# Editing an antibody Fv against a sigma-70 region 4 protein

The target was an RNA polymerase sigma-70 region 4 domain-containing protein from Rhizobium.

Target sequence: MTASKASRNVVIERKRREGATLAALAEEFGVSQSTISQILAKQEKNRRAIKRRLEAPLRRVTKPYGGQ

Starting Fv, numbered sequentially along each chain: VH: QVQLLESGGKLVKPGGSLRLSCAASGFTFSDYYMIWIRQAPGKGLEWISYINKDGSEIIYADSLMGRFTISRDNAKNSLYLQMNSLRTEDTAVYYCARLPPQPLDEDDRPHIIRHWGQGTLVTVSS VL: DIVMTQSPLSLPVTPGEPASISCRSSQSLLNSNGNNNLEWYLQKPGQSPQLLIYLASMRLSGVPDRFSGSGSGTDFTLKISRVEAEDAGVYYCMQSLQLPLTFGGGTKVEIK

All structures and binding effects here were computed rather than measured, and they may be mistaken.

## Step 1: Heavy-chain P110I and light-chain S57T

The edits fell in CDR-H3 and CDR-L2. The starting Fv could not be placed reliably on the target, so neither old residue had assignable contacts. Once both edits were made, the predicted interaction was strengthened, and this variant became the current lead.

Heavy-chain I110 rested against target R53, while light-chain T57 made no lasting contact. Isoleucine may have suited the hydrocarbon stem of the arginine, although the two edits were not tested separately.

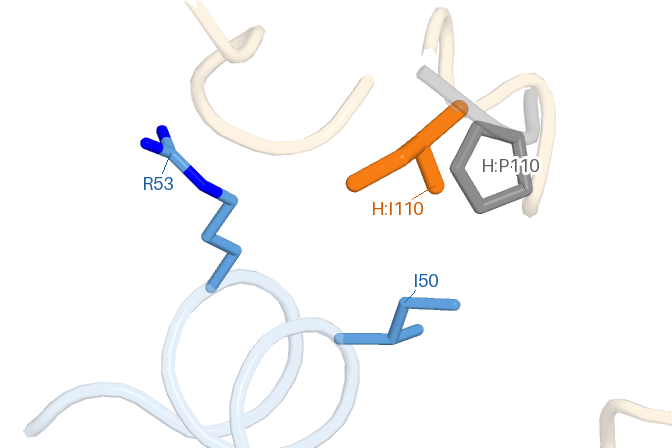
Heavy-chain P110I is shown with the old side chain in gray, the new one in orange, and target I50 and R53 in blue. Each close-up shows one of several predicted models, with close polar atoms joined by dashes; a bond that most other predictions lack is treated as absent in the text.

## Step 2: Light-chain L55I and L60I

In CDR-L2, L55 lay against target I50, and L60 against target E55. According to the structural model, changing both to isoleucine left binding essentially unaffected, so the current lead stayed.

Both contacts survived, and light-chain I60 also reached target L54. A hydrogen bond to target N46 passed from light-chain N35 to the backbone of light-chain N33. Both sites apparently tolerated a differently branched hydrophobe of the same size.

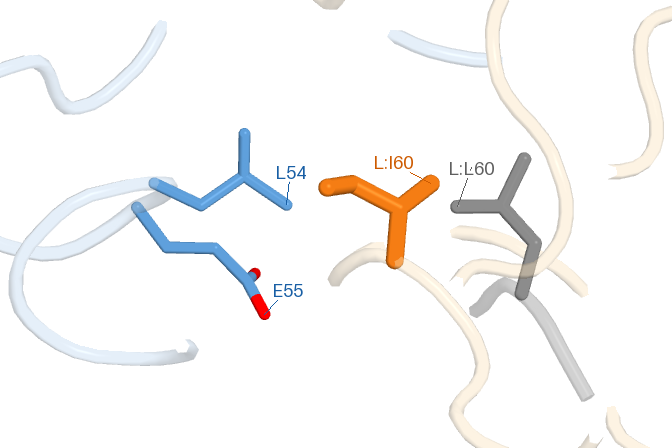
Light-chain L60I is shown beside target L54 and E55.

## Step 3: Light-chain L30P and N36V

In CDR-L1, L30 contacted target A6, S7 and V10, while N36 only grazed V10. When proline and valine were introduced, predicted binding stayed about flat, and neither was kept.

Light-chain P30 retained only target V10, which light-chain V36 now met more fully. The hydrogen bond to target N46 switched partners as in step 2. Small gains and losses may have cancelled.

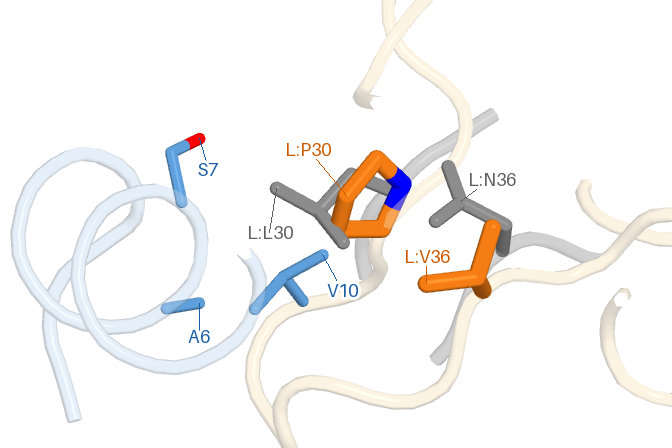
Light-chain L30P and N36V are shown with target A6, S7 and V10.

## Step 4: Heavy-chain D31R and light-chain Y54P

Heavy-chain D31, in CDR-H1, had no stable contact. Light-chain Y54, a framework residue, lay against target K51 and L54 and hydrogen-bonded to E55. With these edits made, the modelled interaction was undermined, and they were discarded.

The variant had no reliable placement. Proline offers neither tyrosine's aromatic surface nor its hydroxyl and can distort a framework strand, making it the likelier cause.

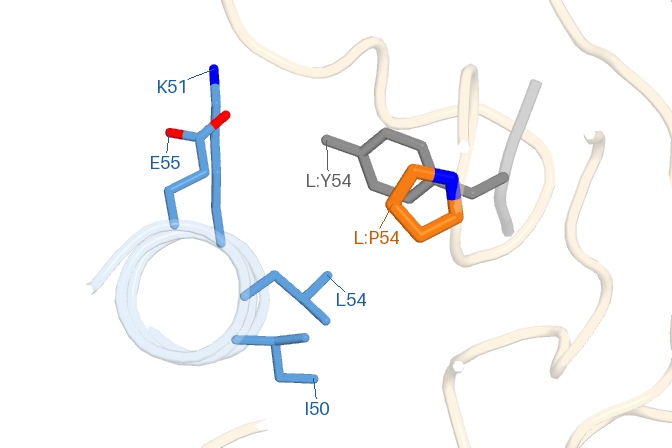
Light-chain Y54P is shown with target I50, K51, L54 and E55.

## Step 5: Heavy-chain P103L and light-chain G34R

Heavy-chain P103, in CDR-H3, sat against target R53. Light-chain G34, in CDR-L1, brushed target A6, V10, Q43 and R47. According to the model, the pair decreased binding, so the current lead stood.

No dependable complex emerged. An arginine replacing glycine may have been crowded, or repelled by target R47, though losing the proline could also have loosened CDR-H3.

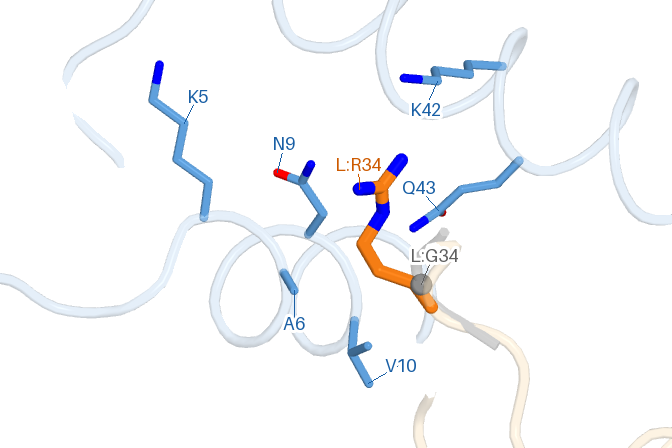
Light-chain G34R is shown among target K5, A6, N9, V10, K42 and Q43.

## Step 6: Heavy-chain G26A and light-chain S61D

Heavy-chain G26, in CDR-H1, lightly touched target L58 and R60. Light-chain S61, in CDR-L2, hydrogen-bonded to target E55 through both backbone and side chain. When the edits were applied, expected binding stayed roughly level, and they were not carried forward.

Heavy-chain A26 only skimmed target L58. Light-chain D61 kept the backbone bond but put a negative charge beside target E55. A new bond from the light-chain G34 backbone to target R47 may have offset that repulsion.

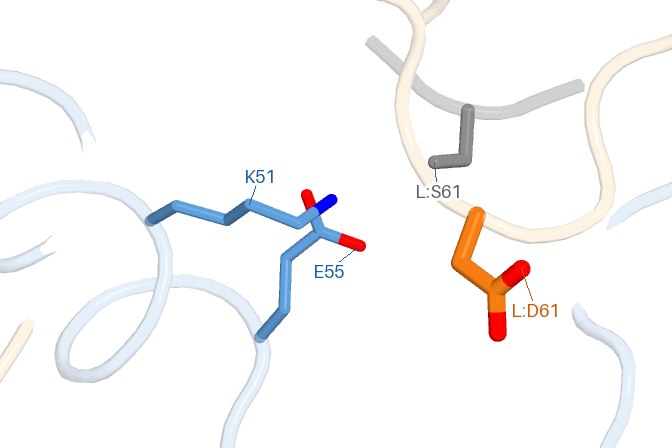
Light-chain S61D is shown near target K51 and E55.

## Step 7: Heavy-chain Q102E and R114N

In CDR-H3, the Q102 backbone hydrogen-bonded to target R53, while R114 lay along target L54 and bonded to its backbone. Once both were replaced, the predicted interaction was weakened, and the variant was dropped.

Its contacts could not be assigned with confidence. Asparagine was probably too short to reproduce arginine's reach, although the new glutamate could also have contributed.

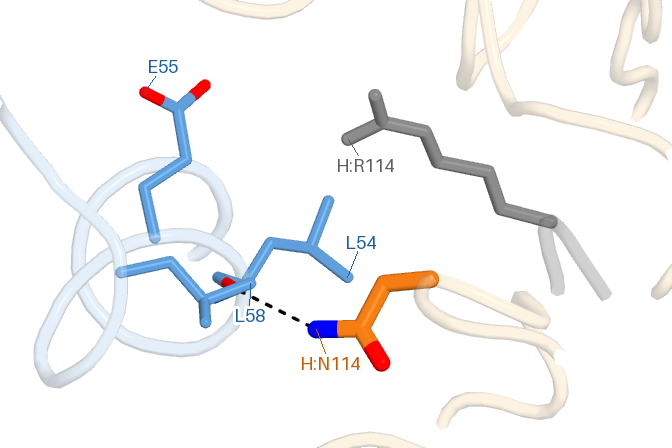
Heavy-chain R114N is shown with target L54, E55 and L58.

## Step 8: Light-chain L30V and N36S

Light-chain L30 still contacted target A6, S7 and V10, with light-chain N36 at the edge of V10. According to the model, these edits greatly increased binding, and the variant became the current lead.

Light-chain V30 touched only target V10, and light-chain S36 had no persistent contact. The gains appeared elsewhere: light-chain N31 hydrogen-bonded to target N46, the light-chain S32 backbone bonded to target K42, and heavy-chain I110 reached target I50. The smaller side chains plausibly let CDR-L1 settle against the target helix.

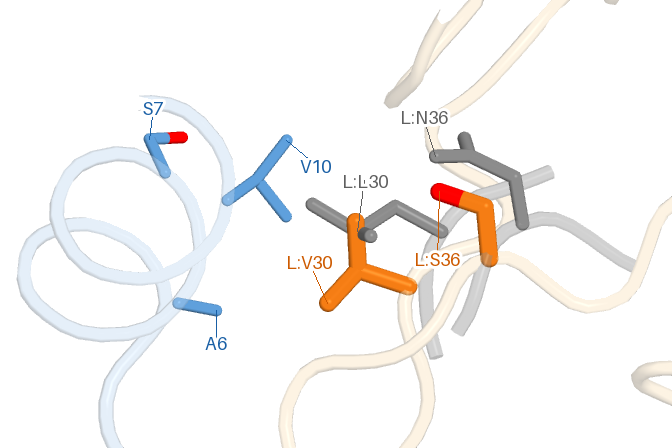
Light-chain L30V and N36S are shown with target A6, S7 and V10.

## Step 9: Light-chain N33I and T57S

Light-chain N33, in CDR-L1, rested on target K42 and N46, while light-chain T57 just reached target R17. When the edits were applied, predicted binding went down, and the current lead was retained.

Light-chain I33 added contact with target Q43, and light-chain S57 still grazed target R17, but both hydrogen bonds gained in step 8 disappeared. A branched hydrophobe may have displaced the loop from this polar surface.

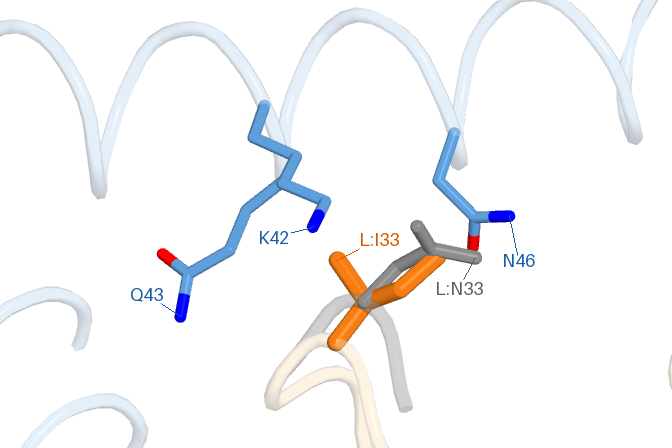
Light-chain N33I is shown against target K42, Q43 and N46.

## Step 10: Heavy-chain P103F and light-chain S61G

Heavy-chain P103 touched target R53, and light-chain S61 hydrogen-bonded to target E55. Once the edits were made, the computed interaction was preserved at about the level of the current lead, which stayed.

Heavy-chain F103 covered target A49 as well as R53, and light-chain G61 kept its backbone bond. However, heavy-chain P101 and Q102 lost their backbone bonds to target R53, as did light-chain S32 to target K42. Extra packing perhaps balanced the lost hydrogen bonds.

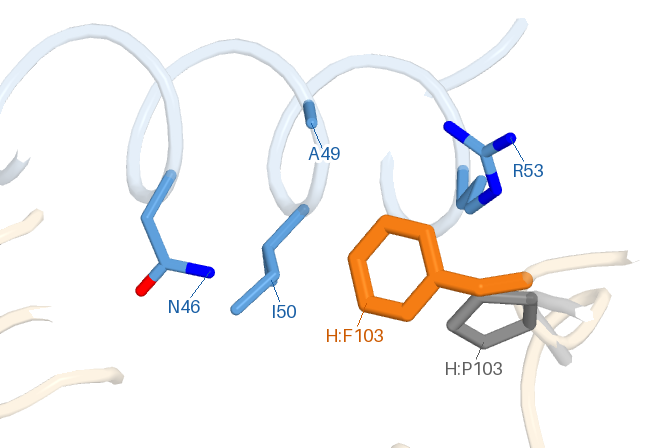
Heavy-chain P103F is shown with target N46, A49, I50 and R53.

## Step 11: Light-chain L60E and S61T

Both old residues engaged target E55, leucine by packing and serine by hydrogen bonding. According to the model, the edits sharply decreased binding, and they were rejected.

No trustworthy placement remained. Light-chain E60 probably brought charge repulsion where leucine or isoleucine had fitted. Position 61 had tolerated aspartate and glycine, though threonine's branching could not be excluded as a cause.

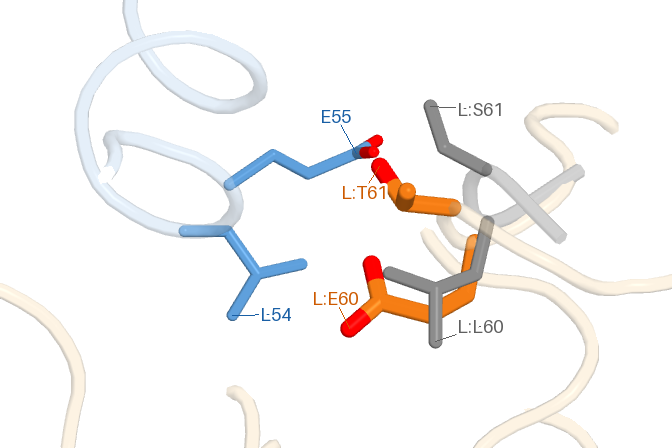
Light-chain S61T and L60E are shown near target L54 and E55, with the variant laid onto the earlier design's pose.

## Step 12: Heavy-chain R114I and light-chain T57D

Heavy-chain R114 held target L54 through packing and a bond to its backbone, while light-chain T57 brushed target R17. When both were changed, predicted binding fell steeply, and neither edit was kept.

Light-chain D57 formed salt bridges with target R17 and R47, and heavy-chain I114 still touched target L54 without the hydrogen bond. The Fv shifted, losing contacts with target N46, I50 and R53. The salt bridges apparently could not compensate, and may themselves have pulled the Fv out of position.

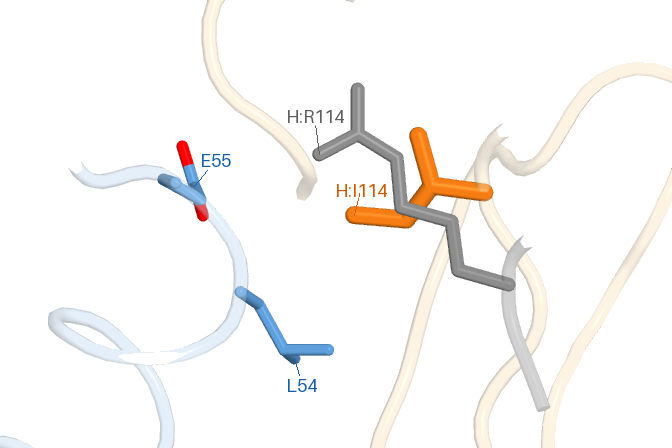
Heavy-chain R114I is shown beside target L54 and E55.

## Step 13: Heavy-chain P101Q and I110Y

In CDR-H3, P101 met target R53 through packing and a backbone hydrogen bond, and I110 spanned target I50 and R53. Once the edits were made, the modelled interaction was severely undermined, so the current lead remained.

The Fv moved: heavy-chain Q101 scarcely reached target R53, and heavy-chain Y110 kept only target I50. Heavy-chain P100 also lost target R53, and CDR-L1 lost contacts with target K42. A more flexible loop bearing a bulkier side chain probably fitted poorly around the arginine.

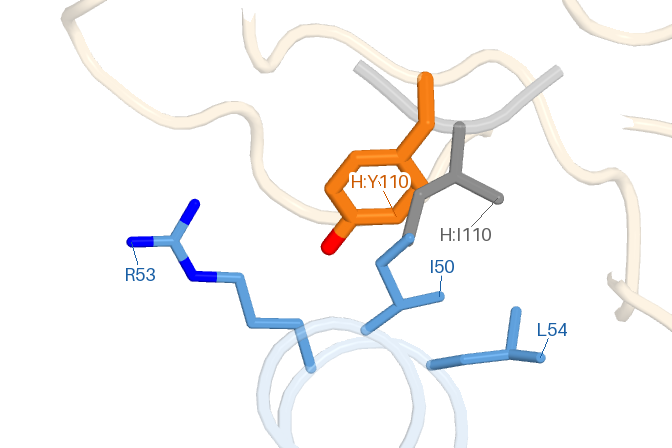
Heavy-chain I110Y is shown with target I50, R53 and L54.

## Step 14: Light-chain L55Y and T57S

Light-chain L55 lay against target R47 and I50, and light-chain T57 grazed target R17. According to the model, this pair decreased binding, and it was set aside.

Light-chain Y55 kept target I50 and hydrogen-bonded to N46 but left R47, while light-chain S57 had no steady partner. Heavy-chain P100 and P101 stopped packing against target R53, suggesting that the larger ring disturbed the wider fit. Yet T57S also featured in step 9, so it may have contributed to both declines.

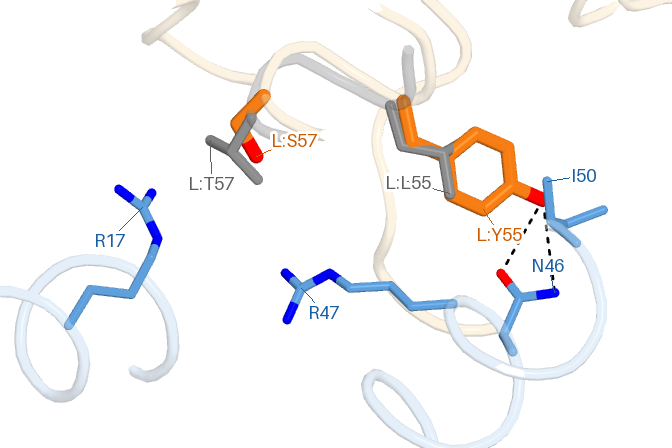
Light-chain L55Y and T57S are shown with target R17, N46, R47 and I50.

## Step 15: Light-chain V30L and L101Q

Light-chain V30 touched target V10, whereas L101, in CDR-L3, made no consistent contact. When the edits were applied, expected binding dropped sharply, and both were discarded.

Light-chain L30 regained target S7, and light-chain Q101 remained unengaged. The hydrogen bonds from step 8 vanished, along with packing between heavy-chain P100 and target R53. This supported a preference for a compact residue at light-chain position 30, although an indirect effect of L101Q remained possible.

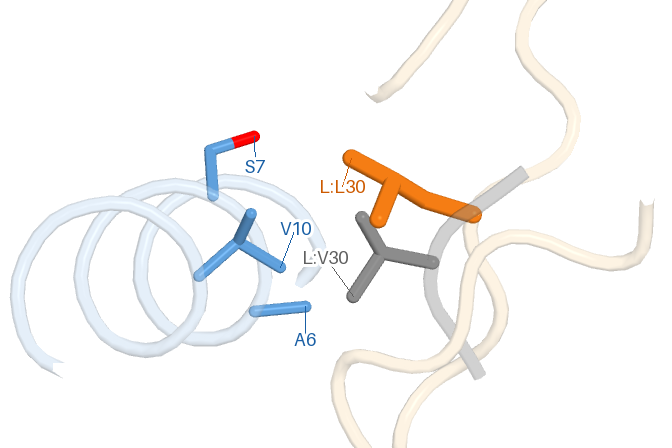
Light-chain V30L is shown with target A6, S7 and V10.

## Step 16: Heavy-chain G26I and light-chain N33S

Heavy-chain G26 skimmed target L58, and light-chain N33 rested on target K42 and N46. Once these edits were made, the predicted interaction was strengthened, and the variant became the current lead.

Heavy-chain I26 packed against target L58, while light-chain S33 touched only target N46. Isoleucine may have supplied hydrophobic reach that alanine lacked, and serine may have suited the polar surface, but their contributions were not separated.

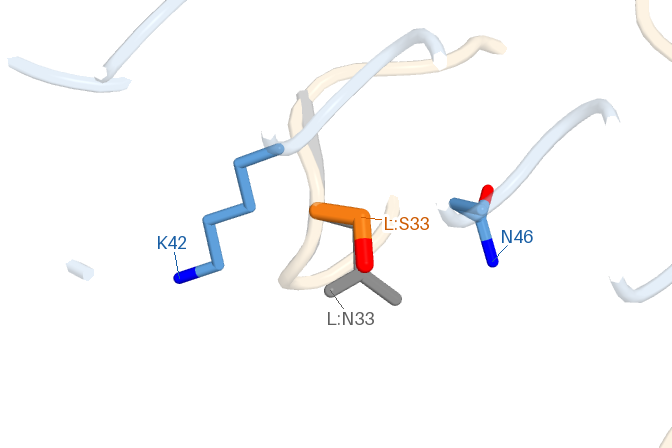
Light-chain N33S is shown beside target K42 and N46.

## Step 17: Heavy-chain Y33D and light-chain S33L

Heavy-chain Y33, in CDR-H1, had no regular contact, and light-chain S33 touched target N46. According to the model, the edits decreased binding, and they were not adopted.

Heavy-chain D33 stayed unengaged, and the light-chain L33 backbone bonded to target N46. Despite new light-chain contacts with target A6 and R14, the hydrogen bonds from step 8 were lost again. As in step 9, a hydrophobe at light-chain position 33 may have unseated the loop.

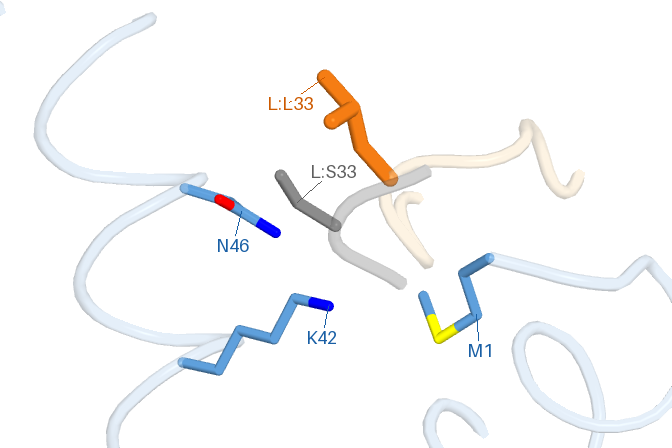
Light-chain S33L is shown with target M1, K42 and N46.

## The final design and what the predictions favored

The best design overall came from step 16: VH: QVQLLESGGKLVKPGGSLRLSCAASIFTFSDYYMIWIRQAPGKGLEWISYINKDGSEIIYADSLMGRFTISRDNAKNSLYLQMNSLRTEDTAVYYCARLPPQPLDEDDRIHIIRHWGQGTLVTVSS VL: DIVMTQSPLSLPVTPGEPASISCRSSQSLVNSSGNSNLEWYLQKPGQSPQLLIYLATMRLSGVPDRFSGSGSGTDFTLKISRVEAEDAGVYYCMQSLQLPLTFGGGTKVEIK

It carried heavy-chain G26I and P110I with light-chain L30V, N33S, N36S and S57T. Its predicted binding was far better than that of the starting Fv, and its interface was modelled with moderate confidence.

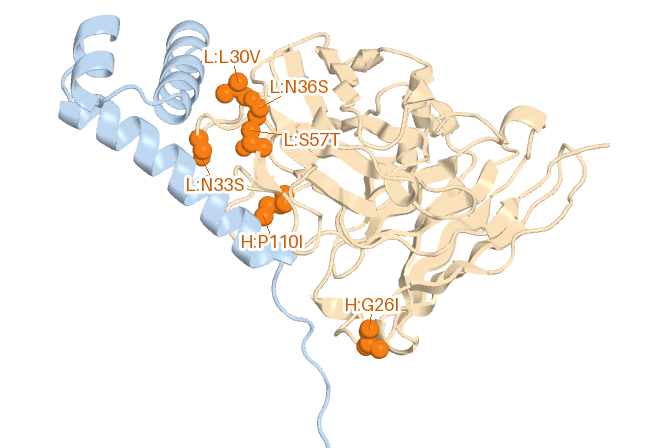
The whole final complex is shown with the target in pale blue, the binder in pale orange, and side chains that differ from the start as orange spheres.

The interface centred on the target's helical stretch from K42 to E55. Because edits came in pairs, the preferences at single positions remained inferences. In the heavy chain, the predictions favored P100, P101 and an aliphatic residue at 110 around target R53, arginine at 114 to reach the backbone of target L54, and isoleucine at 26 against target L58.

In the light chain, they favored compact V30, G34 and S36 with a small polar residue at 33, a combination that preserved the bonds from N31 and S32 to target N46 and K42. They also favored light-chain Y54 and T57, leucine or isoleucine at 55 and 60, and a backbone bond from 61 to target E55.

The predictions disfavored variants with large hydrophobes at light-chain 33, proline at light-chain 54, glutamate at light-chain 60, or tyrosine at light-chain 55 or heavy-chain 110. New contacts, even salt bridges, brought no predicted gain when they came at the expense of the existing hold on target K42, N46 and R53.